# A nanobody against nucleoside 2-deoxyribosyltransferase

The target is nucleoside 2-deoxyribosyltransferase from Candidatus Paceibacterota.

Target sequence: MKAFFTGSPRALKDYTAEHQQIYEAISRCGFTHLSDLVIKADPVAFYEKTNDEVFCHYKDTIECLKKADVLIAEISFHSLSMGYLVEKALGMNKPVIVLHQKNLTPFFFTGIENERLQIVAYDQSNVFEVVKNSLEYALTKQDVRFDFFVSSKISQFLDLVARVKKVPRSVYLRTLIERDMQTPEMKELIEANN

Starting nanobody, numbered sequentially along the chain: QVQLQESGGGSVQPGGSLTLSCAASGYSISDALMGWFRQAPGKENEGVAAIFSSGGTTTYADSVKGRFTISRDNAKDTVYLRMNSLKPEDTAIYYCASFSYDEDEEEFKLYWGQGTQVTVSS

Modelled complex:
Amino acid sequence: MKAFFTGSPRALKDYTAEHQQIYEAISRCGFTHLSDLVIKADPVAFYEKTNDEVFCHYKDTIECLKKADVLIAEISFHSLSMGYLVEKALGMNKPVIVLHQKNLTPFFFTGIENERLQIVAYDQSNVFEVVKNSLEYALTKQDVRFDFFVSSKISQFLDLVARVKKVPRSVYLRTLIERDMQTPEMKELIEANN
Amino acid sequence: QVQLQESGGGSVQPGGSLTLSCAASGYSISDALMGWFRQAPGKENEGVAAIFSSGGTTTYADSVKGRFTISRDNAKDTVYLRMNSLKPEDTAIYYCASFSYDEDEEEFKLYWGQGTQVTVSS
Repeated sequence: MKAFFTGSPRALKDYTAEHQQIYEAISRCGFTHLSDLVIKADPVAFYEKTNDEVFCHYKDTIECLKKADVLIAEISFHSLSMGYLVEKALGMNKPVIVLHQKNLTPFFFTGIENERLQIVAYDQSNVFEVVKNSLEYALTKQDVRFDFFVSSKISQFLDLVARVKKVPRSVYLRTLIERDMQTPEMKELIEANN
Repeated sequence: QVQLQESGGGSVQPGGSLTLSCAASGYSISDALMGWFRQAPGKENEGVAAIFSSGGTTTYADSVKGRFTISRDNAKDTVYLRMNSLKPEDTAIYYCASFSYDEDEEEFKLYWGQGTQVTVSS
């Protein structure tokens, strides 16, 4: 499982230790980091890397988001940049965990109704358990709902198969698609576009 | 040159209403996350409301939910904050802000307005 952990550049100066704790907690939960910029950069040097630094990281940011199984964002200050990234991730059907310090609620996100979005408070005493529990919950939200129309003939066939095989229609359909995903042709297609 | 210009601030009695406007010039807000922030004397800057570019999803701080409404008119490159049932605690400088990605220049764009004063007092 791949994690993209990020945070507001303004927070790096004040929360370097917190970012390191979160980064380590994600690793201890068995996730591979897509980026270590949030903990690797000197907080002072990172702040002094101005618009050029921000511009240079856009493609890396979007690519990390595309590759990620989960976005974790430390957002203890109101940040339009982090709000934009959260919206992007949710639009890609990615689980998103917004972590904030206990007394610093990120008001922008509290009105978003999306079951893939978690907004969770942390402090130094509970950061590992918060990260662990949030990641475990995020894994349960990787499934997506998909709706389409079928002919009455297909519907009748699905009813027959469900009755005879004693499985839900959705399980039968999911199994057919999962088999096709495992064919050599489809595996090669998936690998070439990864 | 990009600018955000707020207007519509002023003084009002408790329970009154105001509508703030934020007009963008020099760029299109169509793909931007737009937000209103406020700063009361001696307090930290706080988020008030935001409106997302896709789907028009809106979010509000708990202190203003149900009283304030954010909206946008992309054709006029303008975002609004309608404030009803105003309280003395709403007294602050209100700032408009804009954040987006410019694909052609491959850069993030963050802009702030200069602010407009709202005063609620009896």

All structures and binding outcomes described here were predicted by computation, and none came from an assay.

## The target helix around Tyr84

The first step was L33F in CDR1, where the binder's Leu33 rested against target Leu80, Gly83 and Tyr84. The swap was predicted to be deleterious, so the starting design remained the baseline, the best design so far. The variant could not be placed reliably on the target. A rigid ring may have fitted this stretch of helix less well than leucine did.

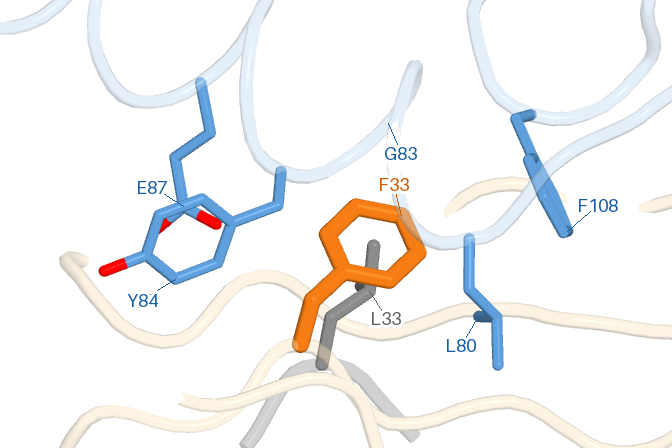
L33F is shown with the old side chain in gray, the new one in orange, and target residues including Leu80, Gly83 and Tyr84 in blue. Only one of the repeated predictions is pictured each time, with dashes for its possible hydrogen bonds; the text goes by what most predictions agree on, which may be fewer bonds.

Next came F99W in CDR3. The binder's Phe99 lay against target Leu80, Ser81 and Tyr84. The modelled interface deteriorated sharply, and the swap was dropped. Again no dependable binding arrangement emerged, perhaps because the larger indole overfilled a space suited to a phenyl ring.

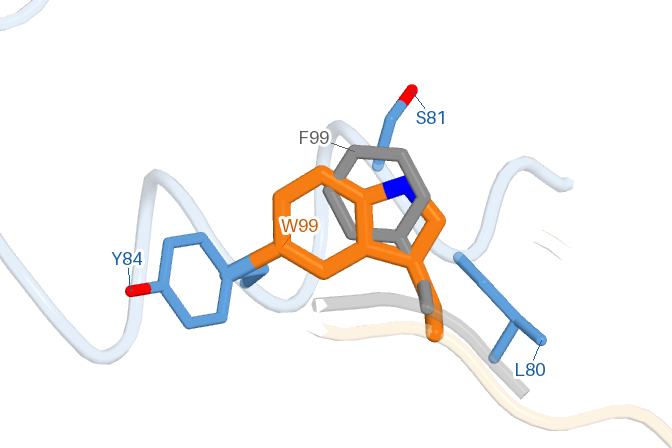
F99W is shown beside target Leu80, Ser81 and Tyr84.

## CDR2 and target Glu87

S53T altered a binder serine that only grazed target Glu87. This was expected to help, and the variant became the baseline. Thr53 packed against target Tyr84 and Glu87 and hydrogen-bonded to Glu87, including through the backbone. Threonine keeps serine's hydroxyl and adds a methyl group, which probably supplied packing while steadying the hydroxyl near the carboxylate.

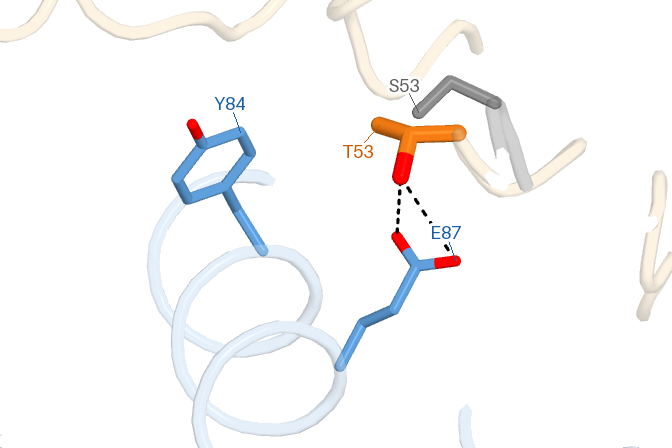
S53T is shown with target Tyr84 and Glu87.

F52I replaced the neighboring binder ring, which sat against target Glu87 and Ile112. It was predicted to be strongly deleterious and was discarded. The complex had no trustworthy model. Isoleucine is also hydrophobic, so the likely problem was shape: a short, branched side chain cannot cover the same surface as a flat ring.

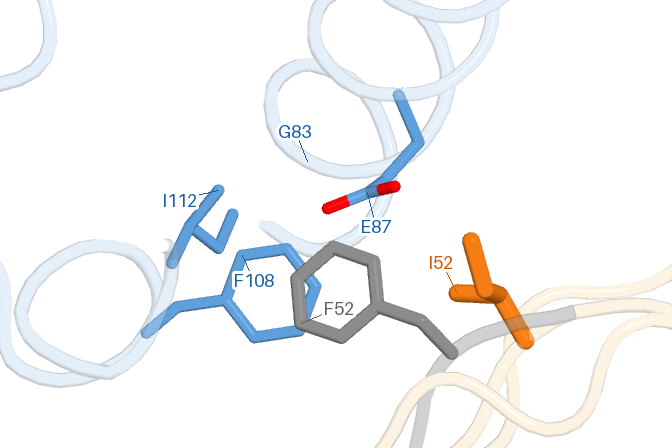
F52I is shown among target Gly83, Glu87, Phe108 and Ile112.

F52W put a larger ring in place of that same phenylalanine between target Glu87 and Ile112. The prediction was neutral, and the baseline kept Phe52. Trp52 preserved those contacts and reached target Leu90, while binder Thr59 traded target Gly111 for Ile112. The site seemed to accept extra aromatic bulk without rewarding it.

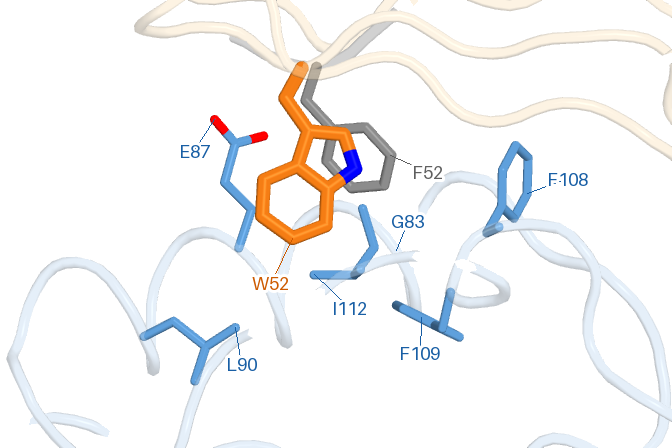
F52W is shown with target residues including Glu87, Leu90 and Ile112.

## CDR1 near target Leu80 and Tyr84

L33Y+S100T changed the binder leucine on target Leu80, Gly83 and Tyr84, together with a CDR3 serine that brushed Tyr84. The pair was expected to hurt, and neither swap was kept. Tyr33 touched the same residues as leucine had, Thr100 made no lasting contact, and binder Thr59 slipped off target Gly111. The result agreed with L33F in suggesting that a ring suited position 33 poorly, although S100T may have contributed.

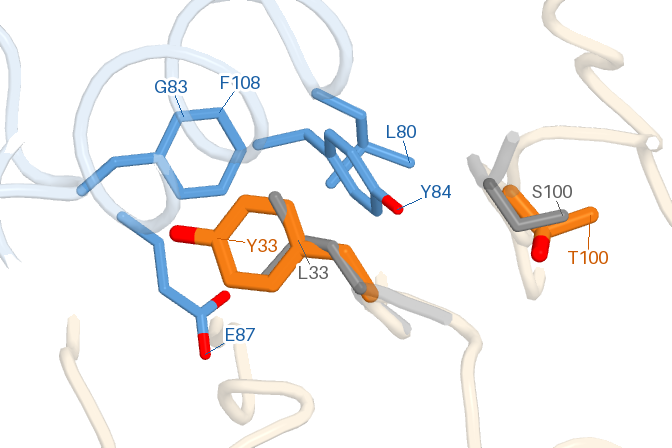
L33Y+S100T is shown near target Leu80, Gly83, Tyr84 and Glu87.

In D31N+G35N, both original binder residues were marginal contacts, Asp31 with target Tyr84 and Gly35 with target Leu80. The modelled interface deteriorated, leaving the baseline unchanged. Asn31 remained peripheral, while Asn35 pressed against target Leu80 and Phe108, and binder Phe37 lost its contact with that phenylalanine. A polar amide may have intruded on a hydrophobic patch, though the two swaps were not tested separately.

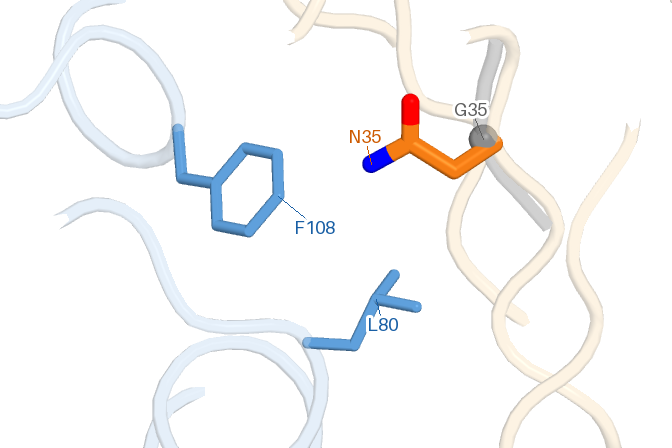
The G35N swap is shown with target Leu80 and Phe108.

## CDR2, the target loop around Phe108, and the edges of CDR3

T53K+T59N replaced two binder threonines. Thr53 packed on target Tyr84 and hydrogen-bonded to Glu87, while Thr59 lay against target Phe108 and Gly111 and bonded to the Phe108 backbone. The combination was predicted to be deleterious and was set aside. Lys53 hardly reached Glu87 despite its opposite charge, whereas Asn59 bonded to the backbone of target Phe107, Phe108 and Gly111. Losing the close fit of Thr53 may have outweighed those new bonds, but either swap could have been responsible.

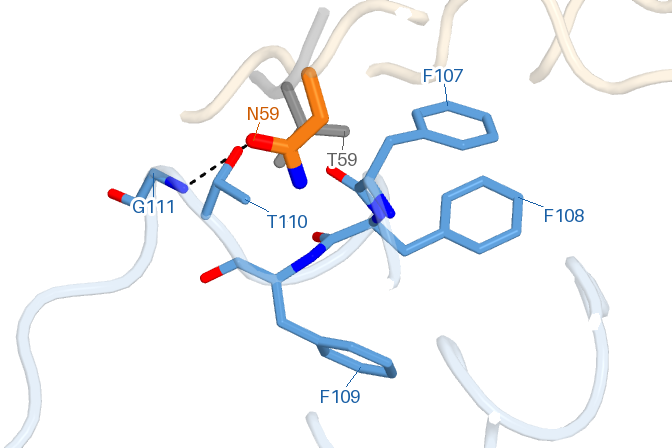
The T59N swap is shown against the target loop from Phe107 to Gly111.

S54R+L110I changed the binder's Ser54, which hydrogen-bonded to target Glu87, and its Leu110, which touched target Phe55. The effect was predicted to be neutral, so the baseline stood. Neither new side chain held a stable contact, but binder Glu106 formed a salt bridge with target Lys59. That gain may have offset the losses, or the original contacts may have mattered little. As with Lys53, a positive charge near Glu87 did not produce a salt bridge to it.

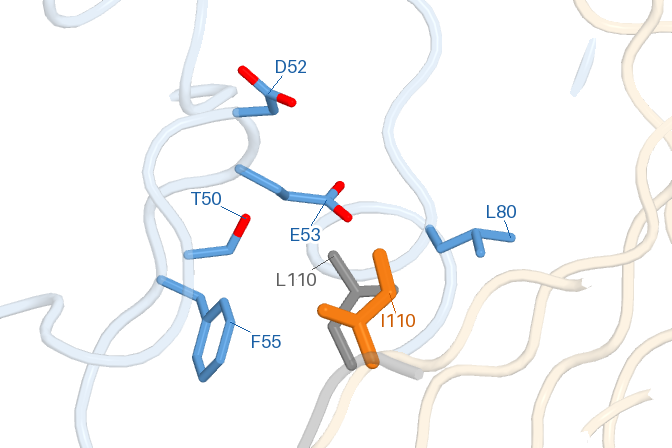
The L110I swap is shown with target residues including Asp52, Glu53, Phe55 and Leu80.

A50W+E107F introduced two aromatic residues into the binder. Ala50 had touched target Phe108, and Glu107 had no persistent partner. This step was expected to hurt badly and was rejected. No credible placement on the target was found. Tryptophan could plausibly have crowded the space beside target Phe108, but an effect of E107F on the CDR3 loop could not be excluded.

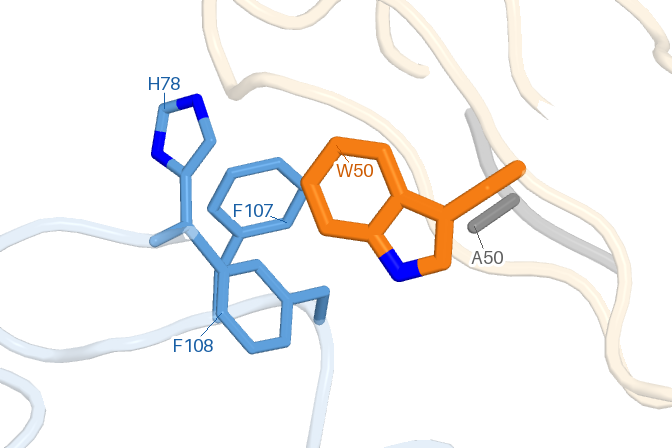
The A50W swap is shown with target His78, Phe107 and Phe108.

A50V+F52Y revisited the binder alanine on target Phe108 and the binder phenylalanine on target Glu87 and Ile112. The modelled interface improved, and both swaps entered the baseline. Val50 stayed against Phe108. Tyr52 retained the old ring's contacts, added target Gly83, and hydrogen-bonded to the backbone of target Phe108. The salt bridge between binder Glu106 and target Lys59 also appeared. Valine may have filled the space more snugly while the tyrosine hydroxyl tied the ring to the loop, but the credit belonged to the pair.

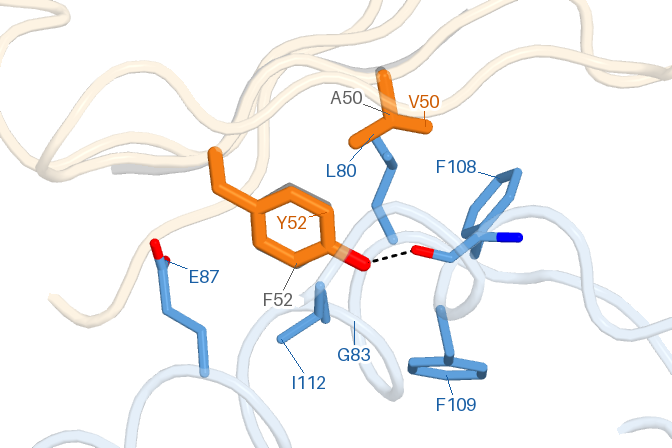
A50V+F52Y is shown with target residues including Gly83, Glu87, Phe108 and Ile112.

T59H then changed the binder threonine that lay along target Phe107, Phe108 and Gly111 and bonded to the Phe108 backbone. It was predicted to be highly deleterious, and Thr59 stayed. His59 packed on target Phe108, Gly111 and Ile112, but its hydrogen bond went to the backbone of target Thr110, and binder Tyr52 lost touch with target Gly83. The bulkier ring may have disturbed how CDR2 sat against the loop.

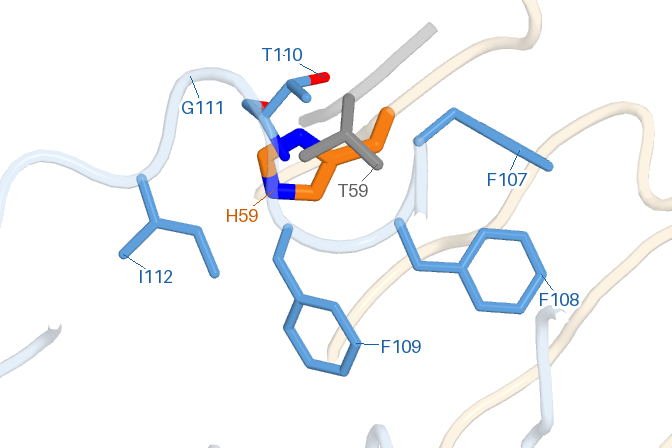
T59H is shown along the target loop from Phe107 to Ile112.

## CDR3 against target Tyr58, Leu80 and Tyr84

F108S replaced the binder's own Phe108, which packed against target Tyr58, Ile62 and Tyr84, with a small polar residue. The swap was predicted to be strongly beneficial and was carried forward. Ser108 hydrogen-bonded to the backbone of target Phe55 and nestled against Phe55 and Tyr58. Binder Phe99 gained contact with target Tyr58, and binder Tyr101 with Tyr58 and Lys59. The old ring had probably kept these neighbors from settling onto the target, so a residue could look well packed and still be in the way.

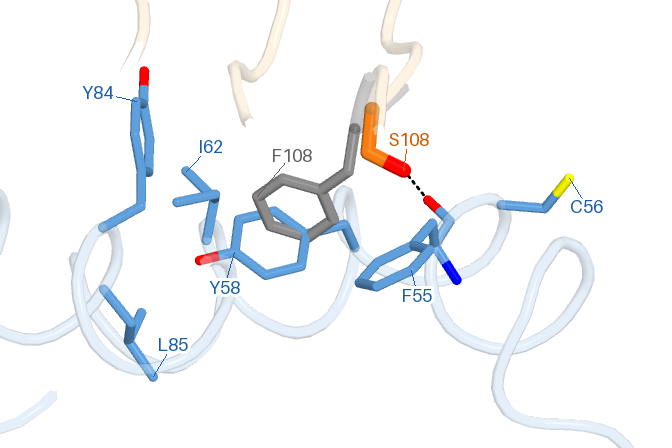
The binder's F108S swap is shown with target residues including Phe55, Tyr58, Ile62 and Tyr84.

Y52F+Y101R removed two binder tyrosines. Tyr52 touched target Gly83, Glu87 and Ile112 and bonded to the target Phe108 backbone. Tyr101 packed against target Tyr58, Lys59, Ile62 and Tyr84, with a backbone hydrogen bond to Tyr84. The modelled interface deteriorated markedly, and both tyrosines were retained. Phe52 still packed but lacked the hydrogen bond. Arg101 bonded to Tyr58 and touched Tyr84 but lost Lys59 and Ile62, and binder Glu103 lost its salt bridges to target Lys66 and Lys88. Because Phe52 had been tolerated earlier, a positive charge replacing a ring among lysines seemed the likelier cause, though this was not isolated.

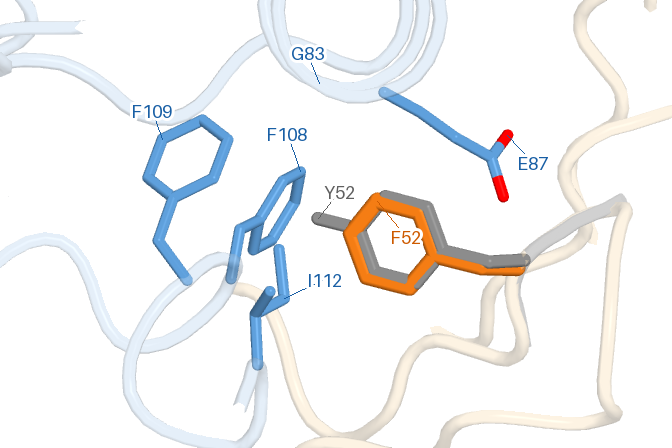
The Y52F swap is shown with target Gly83, Glu87, Phe108 and Ile112.

A97I enlarged a binder alanine that made only glancing contact with target Leu80. It was expected to hurt and was not adopted. Both Ile97 and binder Val50 now packed against Leu80, so the contacts alone did not explain the result.

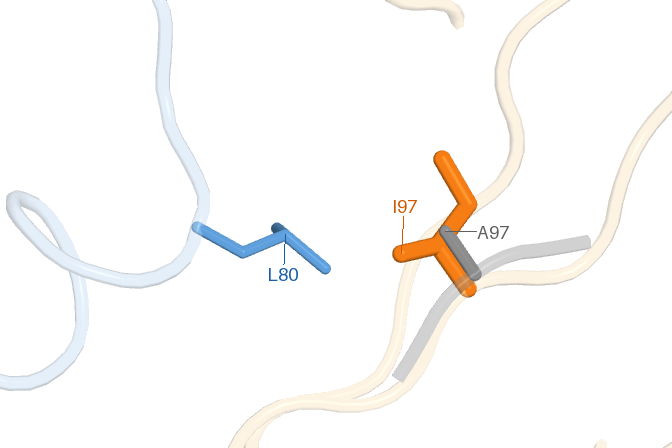
A97I is shown beside target Leu80.

## The whole interface

The best design carried A50V+F52Y+S53T+F108S. It was predicted to bind far better than the starting nanobody, and its interface was modelled with confidence.

Final sequence: QVQLQESGGGSVQPGGSLTLSCAASGYSISDALMGWFRQAPGKENEGVAVIYTSGGTTTYADSVKGRFTISRDNAKDTVYLRMNSLKPEDTAIYYCASFSYDEDEEESKLYWGQGTQVTVSS

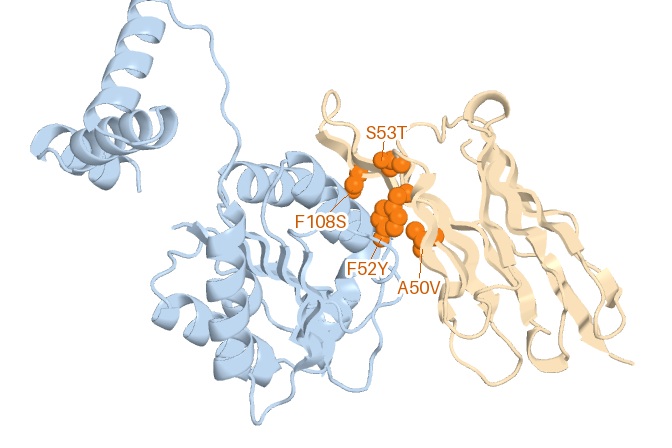
The final complex is shown with the target in pale blue, the binder in pale orange, and the side chains that differ from the start as orange spheres.

## What the predictions favor

On the target's helical surface around Tyr58, Leu80 and Tyr84, the predictions favored closely fitted side chains: leucine at binder position 33, phenylalanine at 99 and tyrosine at 101. A small serine at binder position 108 appeared to give those rings room while bonding to the target backbone. Nearby, binder Glu103 and Glu106 complemented the target's lysines.

Across target Glu87 and the Phe108 loop, the predictions favored an aromatic residue at binder position 52, with Tyr52 and Val50 the best pairing tried. Threonine was preferred at 53, where it bonded to Glu87, and at 59, where it bonded to the loop's backbone.

The swaps to avoid were mostly those that added too much bulk to the binder: rings at 33 and 59, tryptophan at 99, isoleucine at 97, and possibly tryptophan at 50. Giving up the ring at 52 was also strongly disfavored. Asparagine at 35, lysine at 53 and arginine at 101 were suspect, though each was tried only alongside another swap. Throughout, the modelled target rewarded good fit more consistently than added contact.